User: The target is the bacterial toxin CcdB: MSRLNVFKNPDGAGYLLDVQADLLDHLNTRVVVPLLPLNDAPLPAKTLNPVFELEGESVAMVTQFLAAVPASLLRTPVTTLEARRGDITAALDLLFHGF

The starting antibody Fv is: VH: EVQLVESGGGLVQPGGSLRLSCAASGFELSNFNINWVRQAPGKGLEWVGEISRKVAGSTTHYAESVKGRFTISRDDSKNSLYLQMNSLKTEDTAVYYCARLRQPPFSDNDEDYRVGPWGQGTTVTVSS VL: DIVMTQTPLSLSVTPGQPASISCKSSQSLLRFFGKSSLNWVLQKPGQSPQRLIYEASNRDSGVPDRFSGSGSGTDFTLKISRVEAEDVGVYYCMQTRKGATFGQGTKLEIK

Advisor: All structures and outcomes here come from comparing computed models, not from measurements.

User: Numbering each chain sequentially, with H: for heavy, L: for light and no prefix for the target, trial 1 makes A to V at position H:56 and L to V at position L:30. H:A56 rests against L38 and N39, and L:L30 against D11. What happens?

Advisor: Computed binding goes down, so the starting design remains the reference, the best so far. The variant cannot be placed reliably on the target, and neither mutation can be singled out.

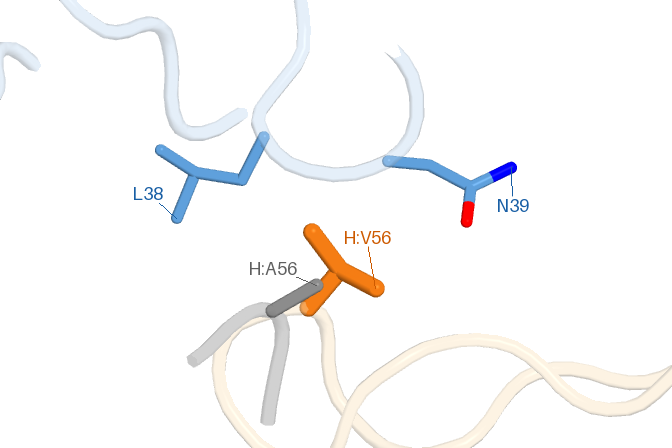
A to V at position H:56 beside L38 and N39, with the old side chain gray, the new one orange and target residues blue. Only one of the repeated predictions is pictured each time, with dashes for its possible hydrogen bonds; some don't hold up in repeat predictions, and the text doesn't count them.

User: Trial 2 is P to V at position H:105, in CDR-H3, where the proline touches D40.

Advisor: Computed binding goes up, making this the reference. H:V105 touches L36 as well as D40, and forms a backbone-to-backbone hydrogen bond with D40. Proline has no amide hydrogen to donate, so that bond is a likely reason. Nearby, H:D108 gains a hydrogen bond to Q64.

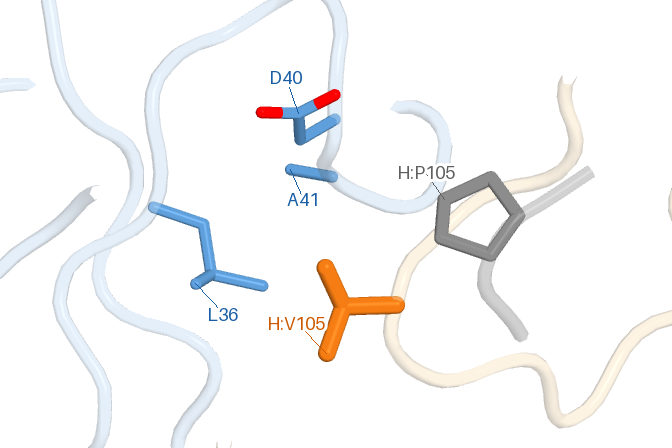
P to V at position H:105, with L36, D40 and A41.

User: H:F106 lies against P34, L36 and F65. What does trial 3, F to G at position H:106, do?

Advisor: Computed binding holds about level, and the reference stays. Glycine only grazes F65, and the bond to Q64 disappears, while H:R53 gains one to the N39 backbone. Despite its contacts, the ring appears dispensable.

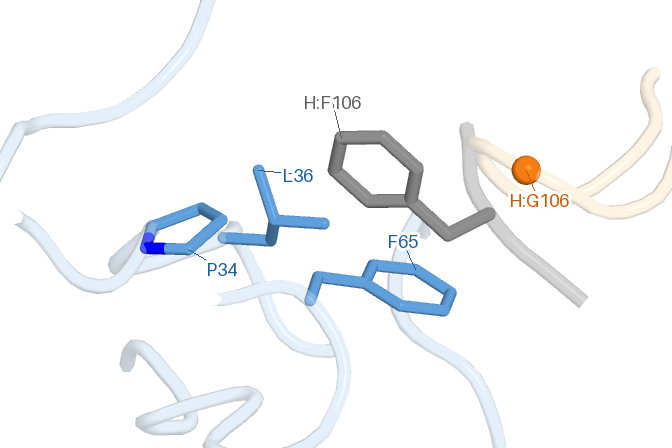
F to G at position H:106, with P34, L36 and F65.

User: Trial 4 pairs V to I at position H:55 with F to D at position L:33. H:V55 touches L43, while L:F33 meets L16, P34 and A67.

Advisor: The pair sends computed binding down and is dropped. No dependable pose emerges. Putting a charge against a nonpolar patch is plausibly costly, but the isoleucine could also contribute.

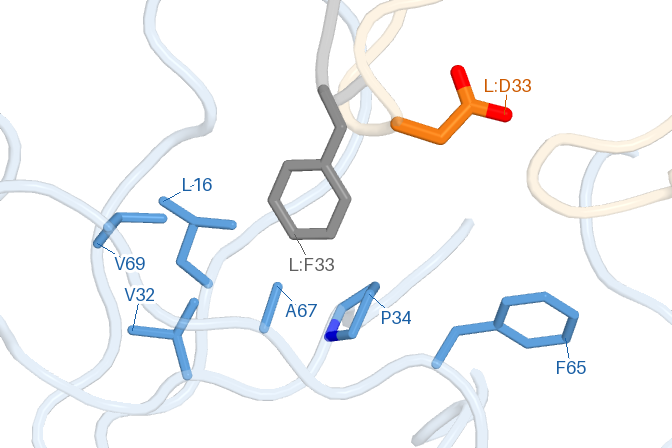
F to D at position L:33, overlaid on the earlier pose, near L16, P34, F65 and A67.

User: Trial 5 combines A to V at position H:56, L to G at position L:30 and F to I at position L:32. H:A56 touches L38 and N39, L:L30 touches D11, and L:F32 spans N9, G14, L16, P34 and L36.

Advisor: Computed binding goes down sharply, and the reference is unchanged. The pose is too uncertain to read contacts from. Losing the broad aromatic surface may hurt, as may the H:56 valine shared with trial 1, but no mutation is isolated.

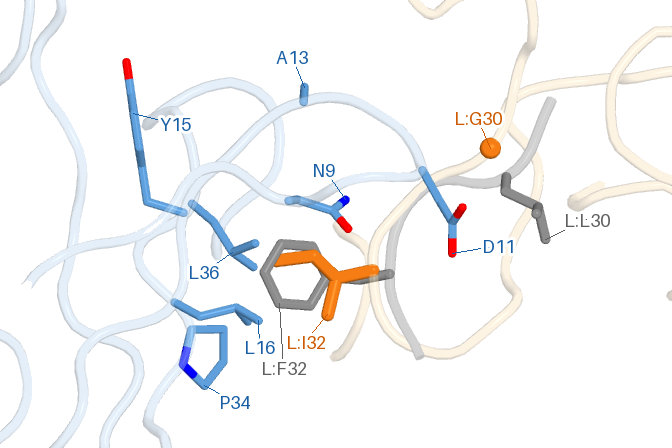
F to I at position L:32 and L to G at position L:30, near N9, D11, L16, P34 and L36.

User: Trial 6 makes F to P at position H:106 and L to V at position L:30. The phenylalanine contacts P34, L36 and F65, and the leucine D11. How does it fare?

Advisor: Computed binding goes up, and both mutations enter the reference. H:P106 only brushes P42 and F65, and L:V30 still meets D11. However, H:P104 now reaches D40 and H:V105 reaches F65. Proline may shape the loop so its neighbors fit better, though the credit cannot be divided between the mutations.

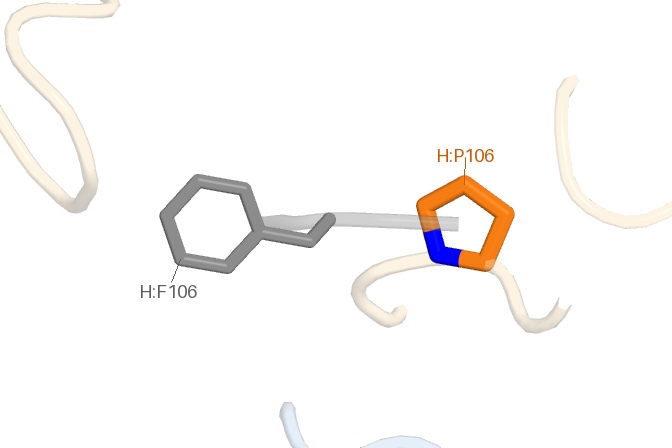
F to P at position H:106, with the old binder overlaid on the new pose and no target residue near enough to draw.

User: Trial 7 is R to K at position L:31, in CDR-L1. The arginine has a salt bridge to D40 and a backbone-to-backbone hydrogen bond with A13.

Advisor: With lysine, computed binding goes up, and the mutation is kept. Both interactions persist, so the contacts do not explain the gain.

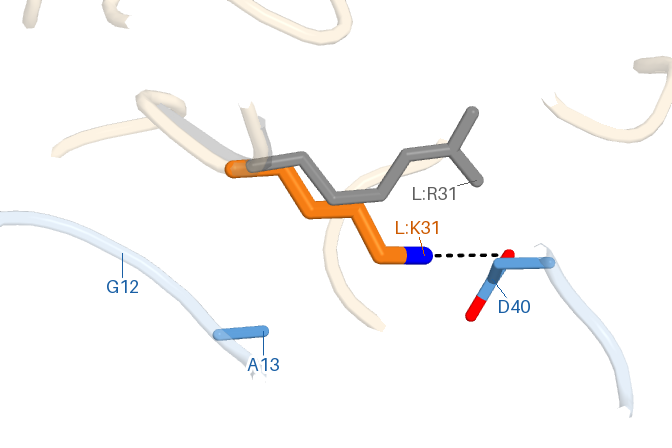
R to K at position L:31, with G12, A13 and D40.

User: In CDR-H2, H:R53 lies against N39 and hydrogen-bonds to the backbone of L38, N39 and A41. What about trial 8, R to Q at position H:53?

Advisor: Computed binding goes down a long way, so arginine stays. No reliable pose is found. Glutamine, shorter and neutral, probably cannot reach several backbone carbonyls at once as arginine's guanidinium group can.

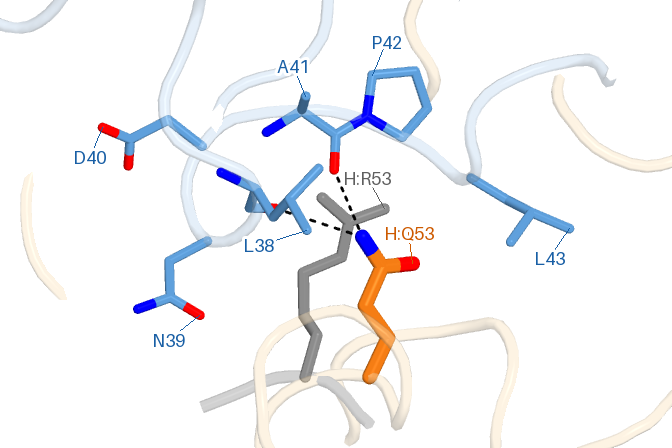
R to Q at position H:53, beside the target stretch from L38 to L43.

User: Trial 9 makes V to P at position H:105. The valine touches L36 and F65 and bonds to D40 through its backbone.

Advisor: Computed binding goes down steeply, and the reference keeps valine. Proline contacts A41, P42 and F65 but loses L36 and the D40 bond, while H:S107 loses its hydrogen bond to Q64. Together with trial 2, this suggests that a free backbone amide and contact with L36 matter here.

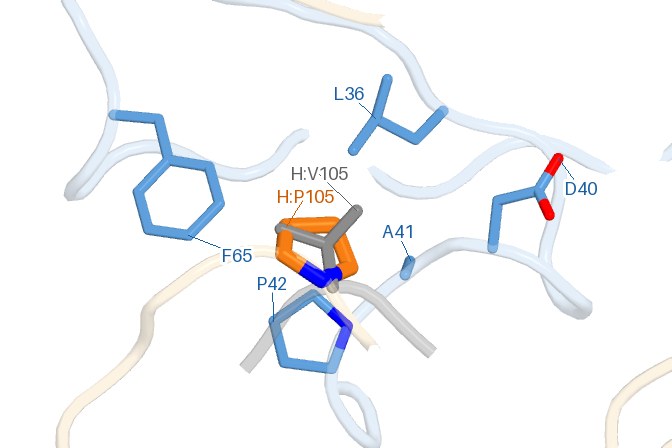
V to P at position H:105, with L36, D40, A41, P42 and F65.

User: Trial 10 joins N to D at position H:31 with R to Y at position L:97. H:N31 just reaches L43, and L:R97 skims G12 and A13.

Advisor: Computed binding is essentially unchanged, and neither is adopted. H:D31 has no lasting target contact, L:Y97 skims the same residues, and L:V30 loses D11. Both mutated sites seem peripheral.

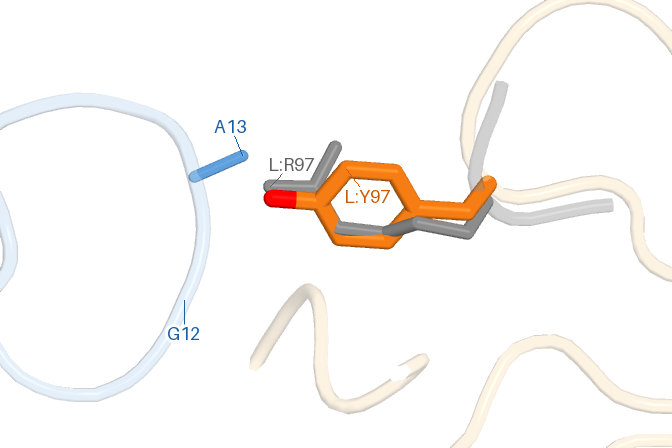
R to Y at position L:97, with G12 and A13.

User: Trial 11 makes P to G at position H:106 plus R to Y at position L:97. The proline lightly touches P42 and F65, and the arginine G12 and A13.

Advisor: Here computed binding goes down, leaving the reference in place. Glycine grazes F65, tyrosine makes no consistent contact, and H:S107 loses both P42 and its bond to Q64. A more flexible CDR-H3 could be responsible.

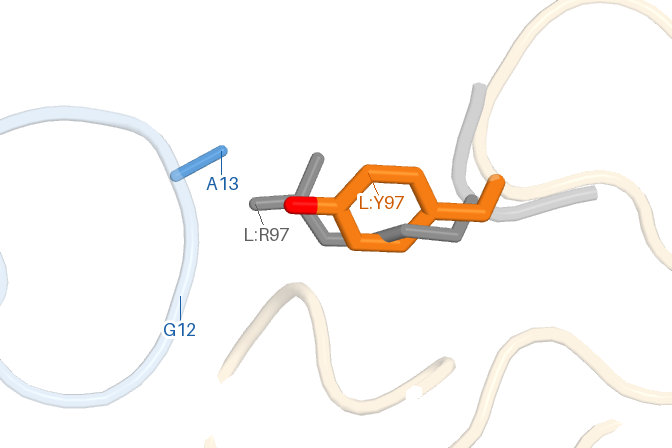
R to Y at position L:97, beside G12 and A13.

User: Trial 12 is R to Y at position L:97 alone, where arginine sits at the fringe of G12 and A13. What results?

Advisor: Computed binding stays about the same, as does the reference. Tyrosine keeps those faint contacts, and L:V30 again loses D11. This points to the H:106 glycine as the cost in trial 11. Since glycine roughly matches phenylalanine there in trial 3, proline's rigidity probably counts for more than bulk.

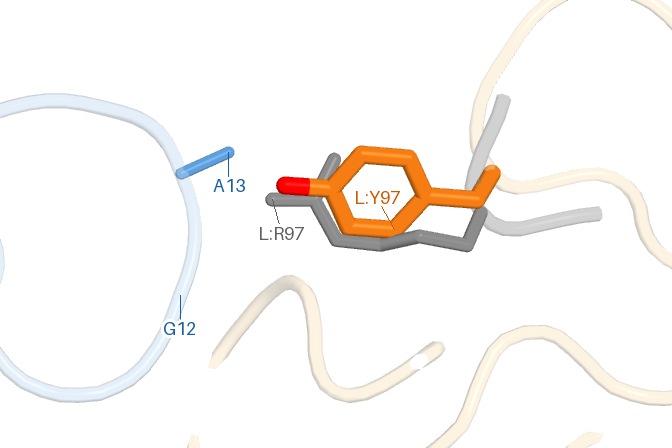
R to Y at position L:97, near G12 and A13.

User: Trial 13 is S to K at position H:52, where serine scarcely meets N39.

Advisor: Computed binding goes down, so serine is retained. Lysine rests on N39 and H:N33 gains a hydrogen bond to it, but the H:R53 backbone loses its own bond to N39. The longer side chain may disturb a more valuable interaction than those it adds.

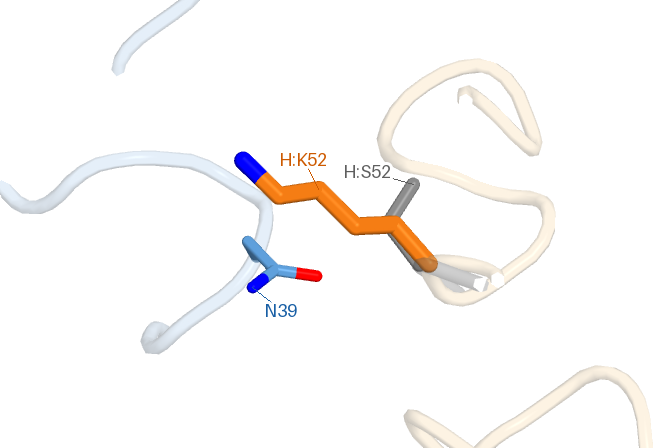
S to K at position H:52, with N39.

User: Trial 14 makes N to D at position H:31, N to L at position H:33 and V to K at position H:115. H:N31 brushes L43, H:N33 brushes N39, and H:V115 has no persistent target contact.

Advisor: Together they take computed binding up and become part of the reference. H:L33 settles against N39, H:D31 still only brushes L43, and H:K115 makes no stable contact. Elsewhere, L:R97 closes on A13 and L:V30 loses D11. Leucine's closer fit is a plausible cause, but it is not tested alone.

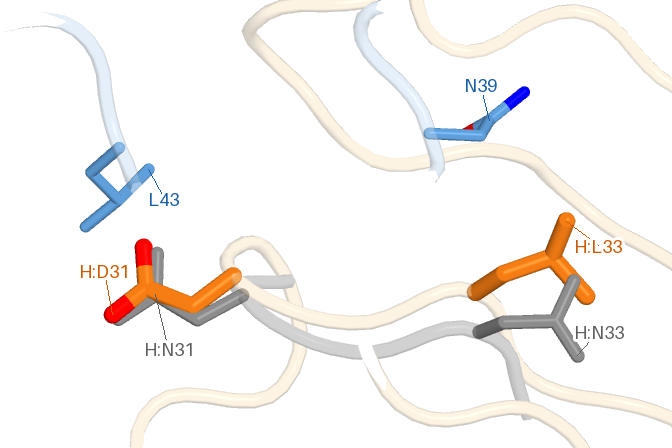
N to L at position H:33 and N to D at position H:31, with N39 and L43.

User: Trial 15 pairs R to K at position H:102 with F to Y at position L:33. H:R102 forms a salt bridge with D40, and L:F33 sits on P34 and F65.

Advisor: Computed binding goes down heavily, and both are discarded. Lysine keeps the salt bridge, but tyrosine hardly reaches P34 and F65. H:P104 also loses D40, H:V105 loses L36, and L:K31 loses its bond to A13. The added hydroxyl may suit this nonpolar patch poorly, or lysine may shift CDR-H3; the trial cannot separate them.

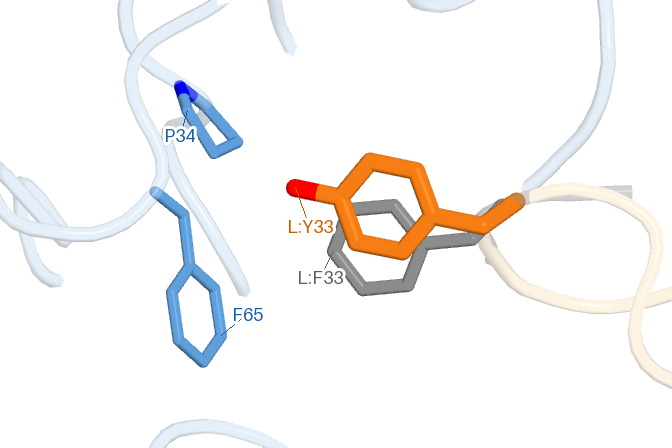
F to Y at position L:33, with P34 and F65.

User: Which design is best overall?

Advisor: The one from trial 14, with computed binding far above the start. It carries H:D31, H:L33, H:V105, H:P106, H:K115, L:V30 and L:K31.

Its sequence is: VH: EVQLVESGGGLVQPGGSLRLSCAASGFELSDFLINWVRQAPGKGLEWVGEISRKVAGSTTHYAESVKGRFTISRDDSKNSLYLQMNSLKTEDTAVYYCARLRQPVPSDNDEDYRKGPWGQGTTVTVSS VL: DIVMTQTPLSLSVTPGQPASISCKSSQSLVKFFGKSSLNWVLQKPGQSPQRLIYEASNRDSGVPDRFSGSGSGTDFTLKISRVEAEDVGVYYCMQTRKGATFGQGTKLEIK

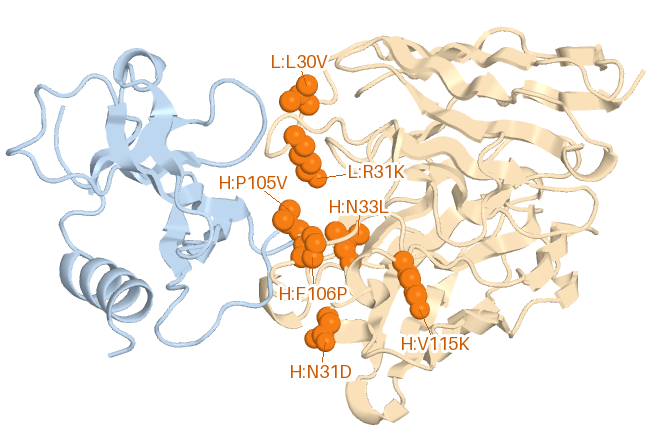
The whole final complex, with the target pale blue, the binder pale orange and side chains that differ from the start as orange spheres.

User: What does CcdB want from a binder?

Advisor: The predictions favor gripping the loop from L38 to L43. Arginine at H:53 bonds to its backbone, positive side chains at H:102 and L:31 pair with D40, with lysine preferred at L:31, and valine at H:105 supplies both a backbone bond and nonpolar contact. H:L33, H:V55 and H:A56 line the same loop, while proline at H:106 appears to hold CDR-H3 in shape. Phenylalanines at L:32 and L:33 cover the nonpolar surface around P34, L36 and F65.

The predictions disfavor glutamine at H:53, proline at H:105, lysine at H:52 and probably glycine in place of H:P106. Valine at H:56, loss of the L:32 ring and more polar residues at L:33 also look risky, though that evidence comes only from combined mutations.